The target is the flagellar protein FliT from Laribacter.

Target sequence: MVQSPSENLLSLRFKEFENSLLLLEIAAESEDWERFYSLLMSFCAMEQALTESEGPTLVGGTERLHFLVMVERFSRLMEVVERQREEMAKELAEIENRGRQVARLNRAYGS

Starting binder sequence: RRRRRRRRRRRRRGGRREEEERREFREKIREFDRLQRRSDIIREELDAYIAVLYASGGDDDRLIFAIFRLKLRFAAVAAELLV

Predicted structure:
């Protein structure tokens, strides 16, 4: 069965989008956050282009379930990213607290 | 101030390099705090949209798309914090 040119383009766009999500997942697993951030910017641009041109087709269309599966995969990825952010926030708070304790000691005993 | 003798007492690396590193660290802490507040605001919006989605039966594609867009913004802030 011959697909229309627009169906072929949509299918190609989804493949590129899914590949970008896979690269994000790999970067997060490797904890390569500079690469993850760069890939995320590309991923956001792909999403914007896809939904602006194909939004009505995605809503209630033939690729809706495929798109929702990718949304769920991204949500799982975000749980990983959020855990890493929380760990970094804890580390920075501990370092800042130690710095404040040192400053207090210097004021009490160094002056 | 009265520490002008520190150039004679301390190793070359200890004075200026340490001060520059401390300033850079404090700047990173302030940037982290700004981004954390942005992240908190986005999370509150996300929770509100998810509650509306549940109230509408979980089948509103426009809300699903809006939630996904907010998750992308949240991810961008979170990734910036981790860089």
């Amino acid at each position: 069965m011959v697909q229309s040119p627009s169906e072929n383009l949509l299918s190609l766009r989804f493949k590129e989008f899914e590949n970008s999500l896979l690269l994000l997942e790999i970067a997060a697993e490797s904890e390569d956050w500079e690469r993850f951030y760069s890939l995320l910017m590309s991923f956001c641009a792909m999403e914007q282009a896809l939904t602006e041109s194909e939004g009505p087709t995605l809503v209630g269309g033939t690729e809706r379930l495929h798109f929702l599966v990718m949304v769920e995969r991204f949500s799982r990825l975000m749980e990983v990213v959020e855990r890493q952010r929380e760990e970094m926030a804890k580390e920075l708070a501990e370092i800042e607290n130690r710095g404040r304790q040192v400053a207090r000691l210097n004021r009490a005993y160094g002056s | 101030r009265r520490r002008r003798r520190r150039r004679r007492r301390r190793r070359r690396r200890g004075g200026r390099r340490e001060e520059e590193e401390r300033r850079e660290f404090r700047e990173k802490i302030r940037e982290f705090d700004r981004l954390q507040r942005r992240s908190d605001i986005i999370r509150e919006e996300l929770d509100a949209y998810i509650a509306v989605l549940y109230a509408s039966g979980g089948d509103d594609d426009r809300l699903i798309f809006a939630i996904f867009r907010l998750k992308l913004r949240f991810a961008a802030v979170a990734a910036e914090l981790l860089v």

All structures and binding changes described here are computed predictions, not experimental observations.

Binder residue D61, in helix 2, lies against target V59 and forms a salt bridge with target R64. What does D61E do to binding relative to the parent, the best design so far?

Prediction: Reduced binding. E61 still touches V59 but loses the salt bridge. The charge is unchanged, so the extra methylene probably carries the carboxylate out of position. The starting design remains the parent.

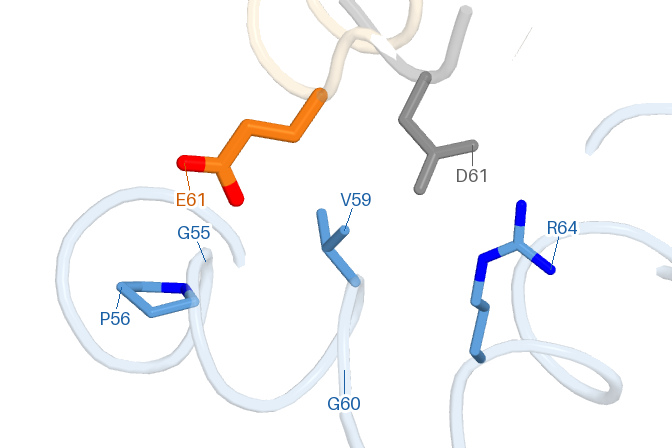
D61E, with the old side chain in gray, the new one in orange, and target residues including V59 and R64 in blue. Throughout, dashed lines are the polar contacts of just the one model drawn; the text goes by what most predictions agree on, which may be fewer bonds.

D61R puts a positive charge at the same binder position, beside target V59 and R64. Does this mutant bind better than the parent?

Prediction: No, binding declines sharply. The mutant cannot be placed reliably on the target. Arginine presumably turns the attraction to R64 into repulsion, and D61 stays.

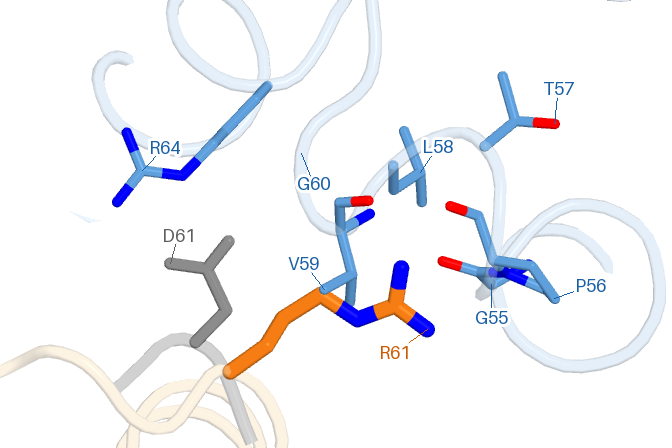
D61R overlaid on the parent's pose, near target L58, V59 and R64.

Binder L72, in helix 2, nestles among target F43, C44, E47 and F74. Does L72Q damage the interface?

Prediction: Yes, binding likely suffers badly. No dependable binding geometry emerges. Glutamine is close to leucine in size, but burying its polar amide in a mostly hydrophobic patch is probably costly. L72 is kept.

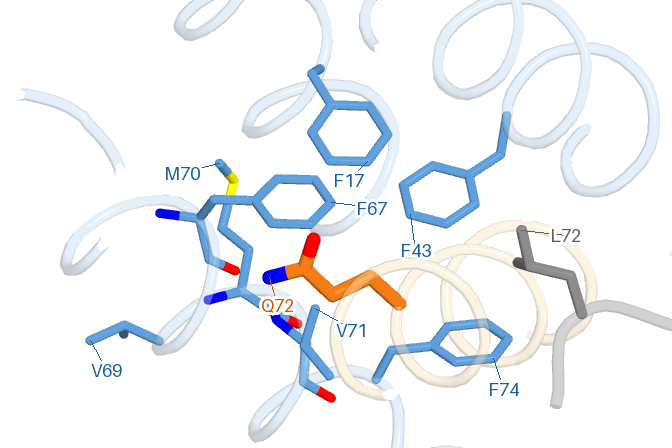
L72Q superimposed on the parent's pose, with target F17, F43, F67 and F74.

In binder helix 2, R69 rests against target E47, forms a salt bridge with it and hydrogen-bonds to target T51. Binder K71 touches target F74 and hydrogen-bonds to target S75. How does R69L/K71R affect binding?

Prediction: Greatly reduced binding. The new contacts are uncertain. Leucine cannot make the polar interactions of R69, and arginine may fit less well than lysine at 71, but the two effects cannot be separated. Neither substitution is kept.

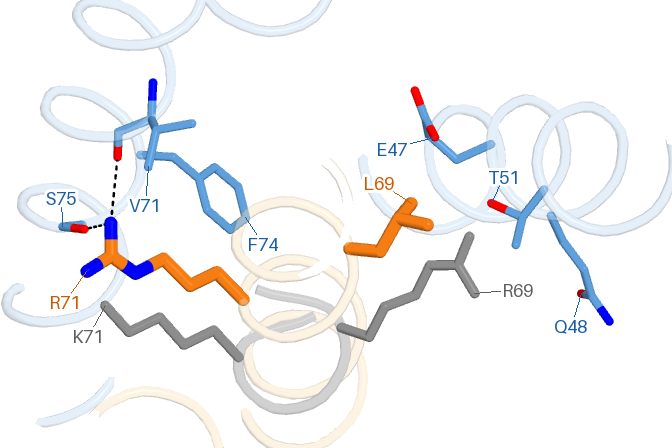
R69L/K71R with target E47, T51, F74 and S75.

D61E/L72R alters both the binder's aspartate at target V59 and R64 and its leucine at target F43, C44, E47 and F74. Is binding improved over the parent?

Prediction: No, binding falls steeply. The complex has no well-defined arrangement. D61E alone does less harm, so L72R probably adds to the loss by pushing a charge into the hydrophobic patch. The parent is unchanged.

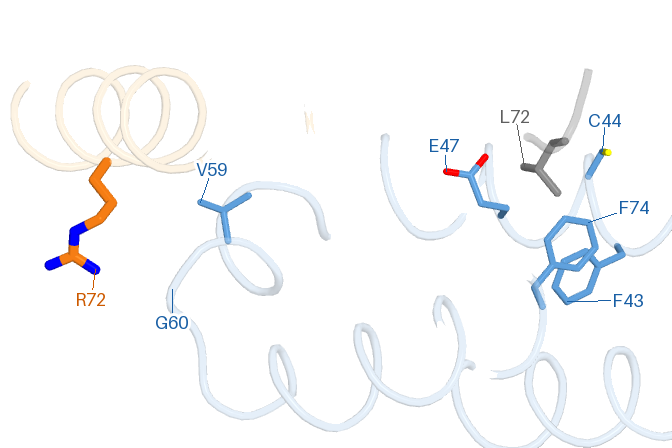
L72R from this mutant, laid onto the parent's pose near target F43, C44, E47 and F74.

Binder K71 lies along target F74 and reaches target S75 with a hydrogen bond. Is K71N harmful to the interface?

Prediction: Yes, binding likely suffers. The mutant's placement is unreliable, but asparagine is plausibly too short both to cover F74 and to reach S75. Lysine stays.

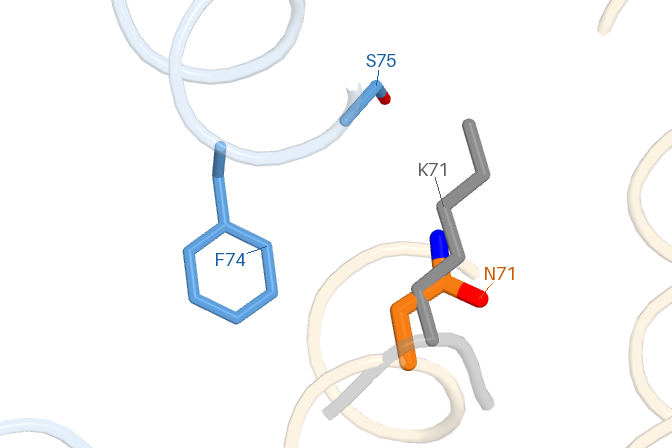
K71N beside target F74 and S75.

Binder D61 meets target V59 and R64, while binder A79, late in helix 2, sits against target F36 and Y37. What is the binding consequence of D61F/A79W?

Prediction: Much weaker binding. No trustworthy contacts can be assigned. Phenylalanine cannot form the salt bridge, and tryptophan may crowd a space suited to alanine. Either or both could be responsible, and the mutant is dropped.

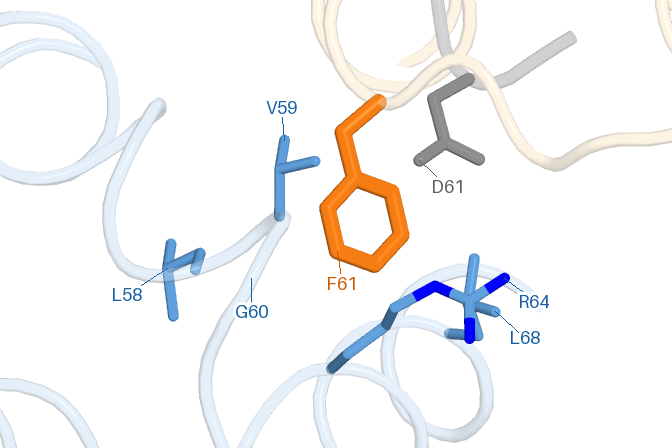
D61F from this mutant, with target L58, V59, R64 and L68.

Binder F65, in helix 2, covers target L58, V59 and F67, and binder R69 engages target E47 and T51. Compared with the parent, does F65Q/R69T bind more tightly?

Prediction: No, binding declines greatly. How the mutant would dock is unclear. It gives up an aromatic ring and a salt-bridging charge together, and either loss might matter. The starting design is still the parent.

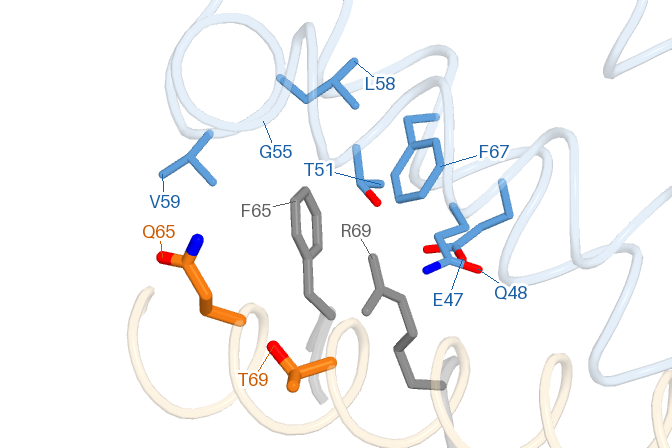
F65Q/R69T overlaid on the parent's pose, with target E47, T51, L58, V59 and F67.

Binder D33, in helix 1, has no lasting contact with the target, and binder E80, in helix 2, leans on target Y37. Does D33H/E80R damage the interface?

Prediction: No, it likely benefits binding. H33 hydrogen-bonds to target E96, and R80 stays against Y37. Target M78 now touches binder K71 instead of A75, and binder L82 loses contact with target R85. The new bond may help, as may removing negative charges near an acidic target residue, but neither substitution is tested alone. This mutant becomes the parent.

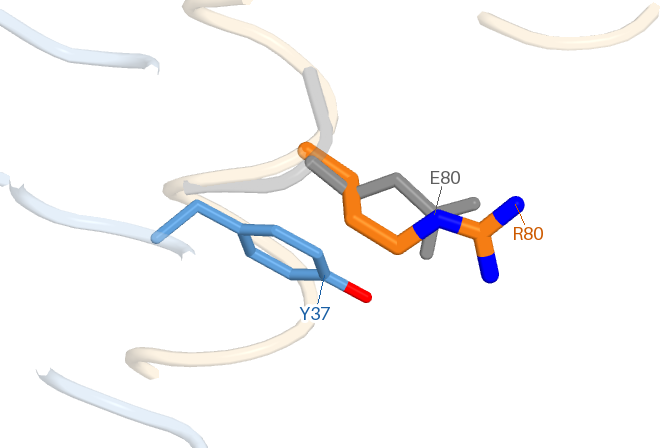
E80R from this mutant, beside target Y37.

In the new parent, binder A75 in helix 2 contacts only target F74. What effect does A75T have on binding?

Prediction: Enhanced binding. T75 touches target F36, L40, F74, M78 and V81, and binder A78 gains contact with target R85. Threonine's small, branched side chain seems to fill a hydrophobic hollow that alanine leaves partly empty. A75T is carried forward.

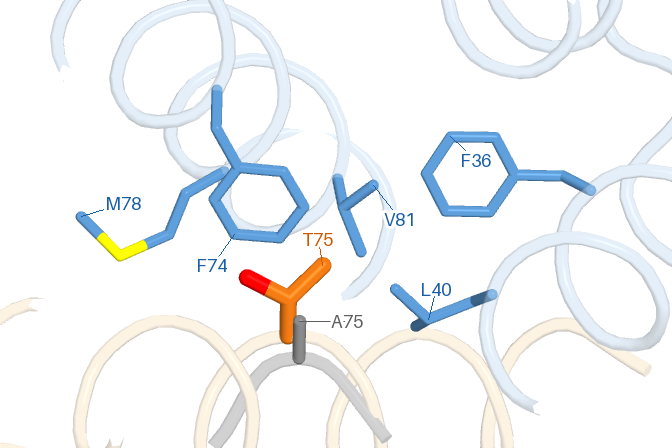
A75T among target F36, L40, F74, M78 and V81.

In binder helix 2, R73 makes no persistent target contact, while its neighbor F74 rests on target M78 and E82. Does R73Q/F74Y improve on the parent?

Prediction: Yes, binding improves. Y74 keeps both contacts and adds a hydrogen bond to E82, Q73 remains unengaged, and binder L82 picks up target V81. The tyrosine hydroxyl offers a plausible explanation, although its effect is not separated from that of R73Q. Both substitutions join the parent.

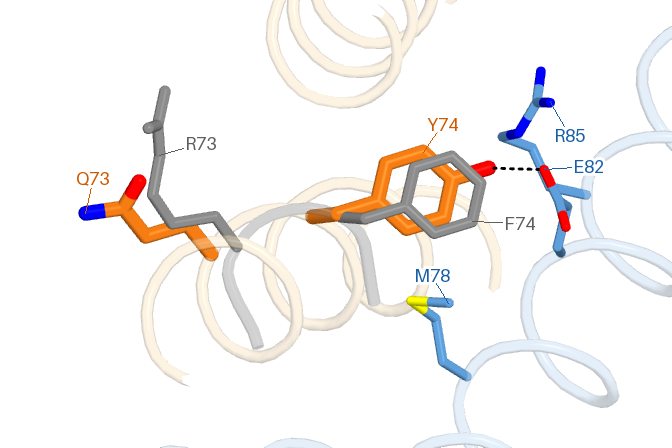
R73Q/F74Y with target M78, E82 and R85.

Binder Q36, in helix 1, now only grazes target R85 and A89. Would Q36S weaken the interface?

Prediction: No, binding likely holds. S36 brushes R85, binder S39 gains a hydrogen bond to that arginine, and binder F65 meets target T51. The glutamine appears to contribute little in this parent. With no clear gain, Q36S is not adopted.

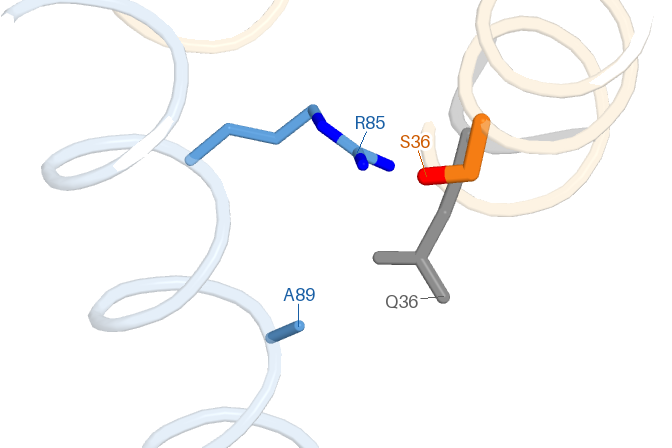
Q36S near target R85 and A89.

L72I replaces the binder leucine that contacts target F43, C44, E47 and F74 with its isomer. What happens to binding?

Prediction: Essentially unaltered binding. I72 touches the same residues, while binder F25 and F65 gain contact with target I95 and T51, respectively. Taken with the glutamine and arginine mutants, this suggests that hydrophobic character matters more here than exact branching. The parent keeps leucine.

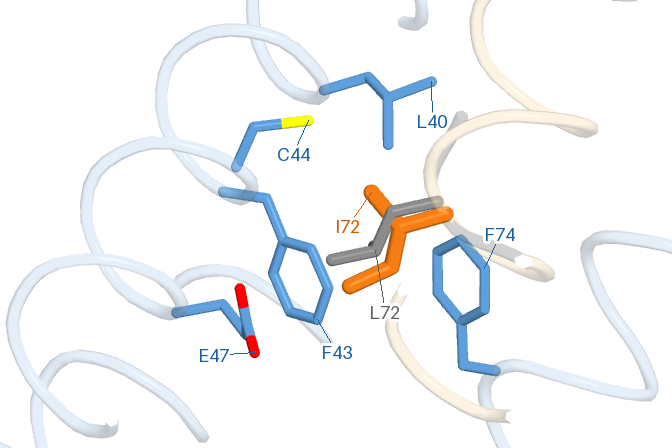
L72I among target L40, F43, C44, E47 and F74.

Binder R13, in helix 1, has no stable target partner, whereas binder L82, at the end of helix 2, sits among target W33, V81, Q84 and M88. Does R13L/L82M bind better than the parent?

Prediction: No, binding is on a par. L13 also lacks a partner, and M82 preserves the leucine's contacts, probably because it is similarly sized and nonpolar. Binder F65 gains target T51, while binder V83 loses target Y37. Neither substitution is retained.

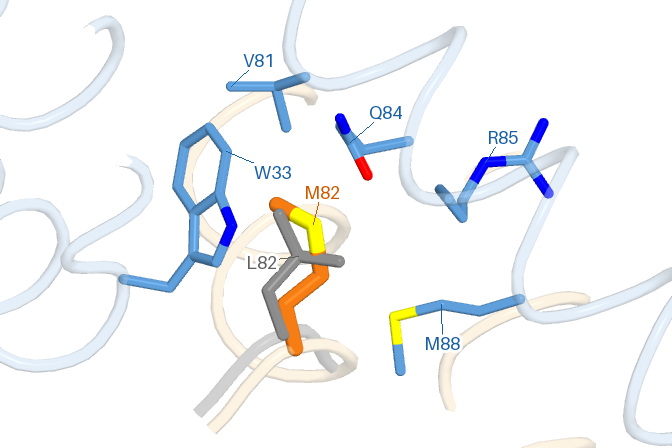
L82M from this mutant, with target W33, V81, Q84 and M88.

Binder R43, in helix 1, forms a salt bridge with target E82, and binder A76, in helix 2, just skims target Y37, L40 and M41. Does R43M/A76L harm the interface?

Prediction: No, binding likely stays about level. M43 loses the salt bridge, L76 settles against Y37 and L40, and binder Q36 hydrogen-bonds to target R85. The loss and gains may cancel, or each may be minor. The parent stands.

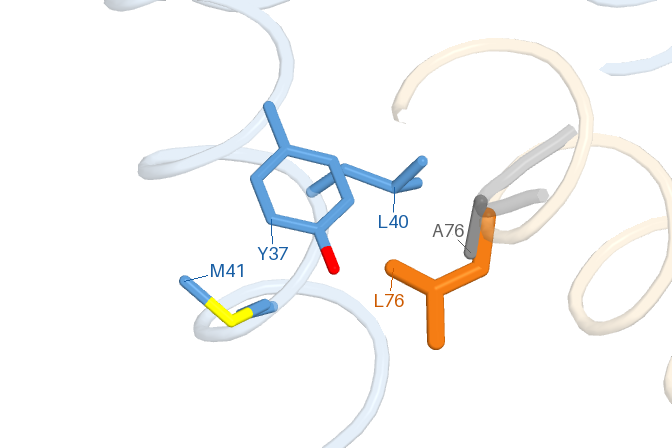
A76L from this mutant, beside target Y37, L40 and M41.

Binder K71 spans target F74 and M78 and hydrogen-bonds to target S75, while binder L82 contacts target W33, V81, Q84 and M88. How does binding respond to K71A/L82M?

Prediction: Reduced binding. A71 retains only target F74, and M82 keeps the leucine's partners. Binder V83 loses target Y37, while binder I29, D61 and I64 gain target E96, L58 and F67, respectively. Because L82M is tolerated alongside R13L, losing the lysine's reach is the likelier cause, in line with K71N. The mutant is set aside.

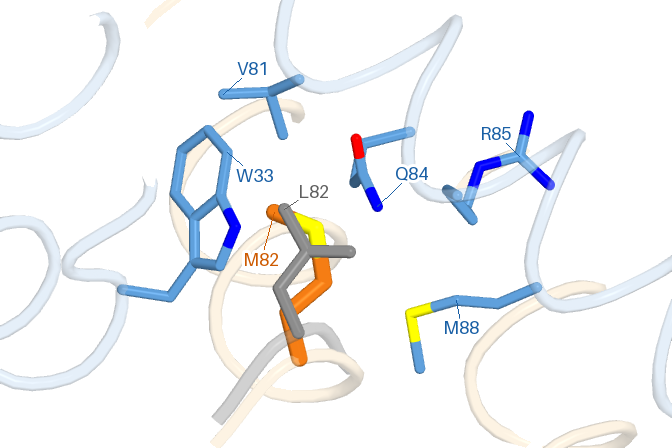
L82M from K71A/L82M, with target W33, V81, Q84 and M88.

Binder R69 makes a salt bridge with target E47 and a hydrogen bond to target T51. Is binding stronger with R69H than in the parent?

Prediction: No, binding is about the same. H69 hydrogen-bonds to E47 but loses the salt bridge and the bond to T51. A polar link to E47 may therefore be enough. Leucine and threonine might fail to supply one, though each appears only with a second substitution. R69 stays.

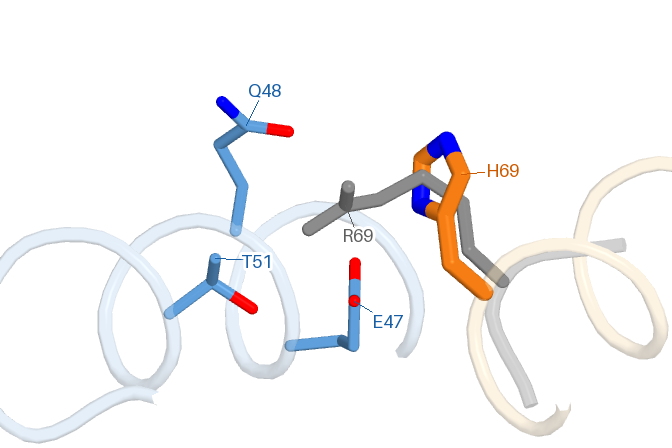
R69H with target E47, Q48 and T51.

The best design overall carries D33H/R73Q/F74Y/A75T/E80R and is predicted to bind far better than the starting binder.

Final binder sequence: RRRRRRRRRRRRRGGRREEEERREFREKIREFHRLQRRSDIIREELDAYIAVLYASGGDDDRLIFAIFRLKLQYTAVAARLLV

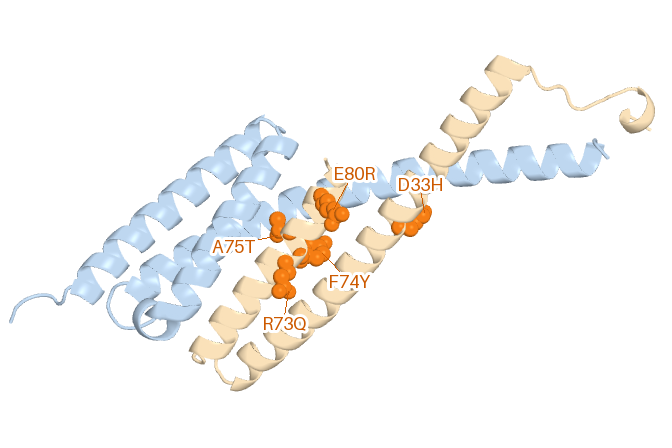
The whole final complex, with the target in pale blue, the binder in pale orange, and side chains that differ from the start as orange spheres.

For FliT, the predictions favor a binder whose helix 2 presents a broad hydrophobic face. Binder I64, F65, F68, L72, A79 and L82 supply it, while I29 and F32 from helix 1 cover the area around target L92. Position 72 accepts leucine or isoleucine, and position 82 appears to accept leucine or methionine. At 75, threonine is preferred to alanine, the only gain traced to a single substitution.

Around this face, the predictions favor polar side chains of suitable length: aspartate at binder position 61 for target R64, arginine or histidine at 69 for target E47, and lysine at 71 for target F74, M78 and S75. Binder H33 and Y74 add hydrogen bonds to target E96 and E82, and are favored in combination with E80R and R73Q, respectively.

The changes to avoid in the binder, on these predictions, are lengthening or reversing the charge of D61, putting a polar or charged residue at 72, and shortening K71. The pairs R69L/K71R, D61F/A79W and F65Q/R69T are also strongly disfavored.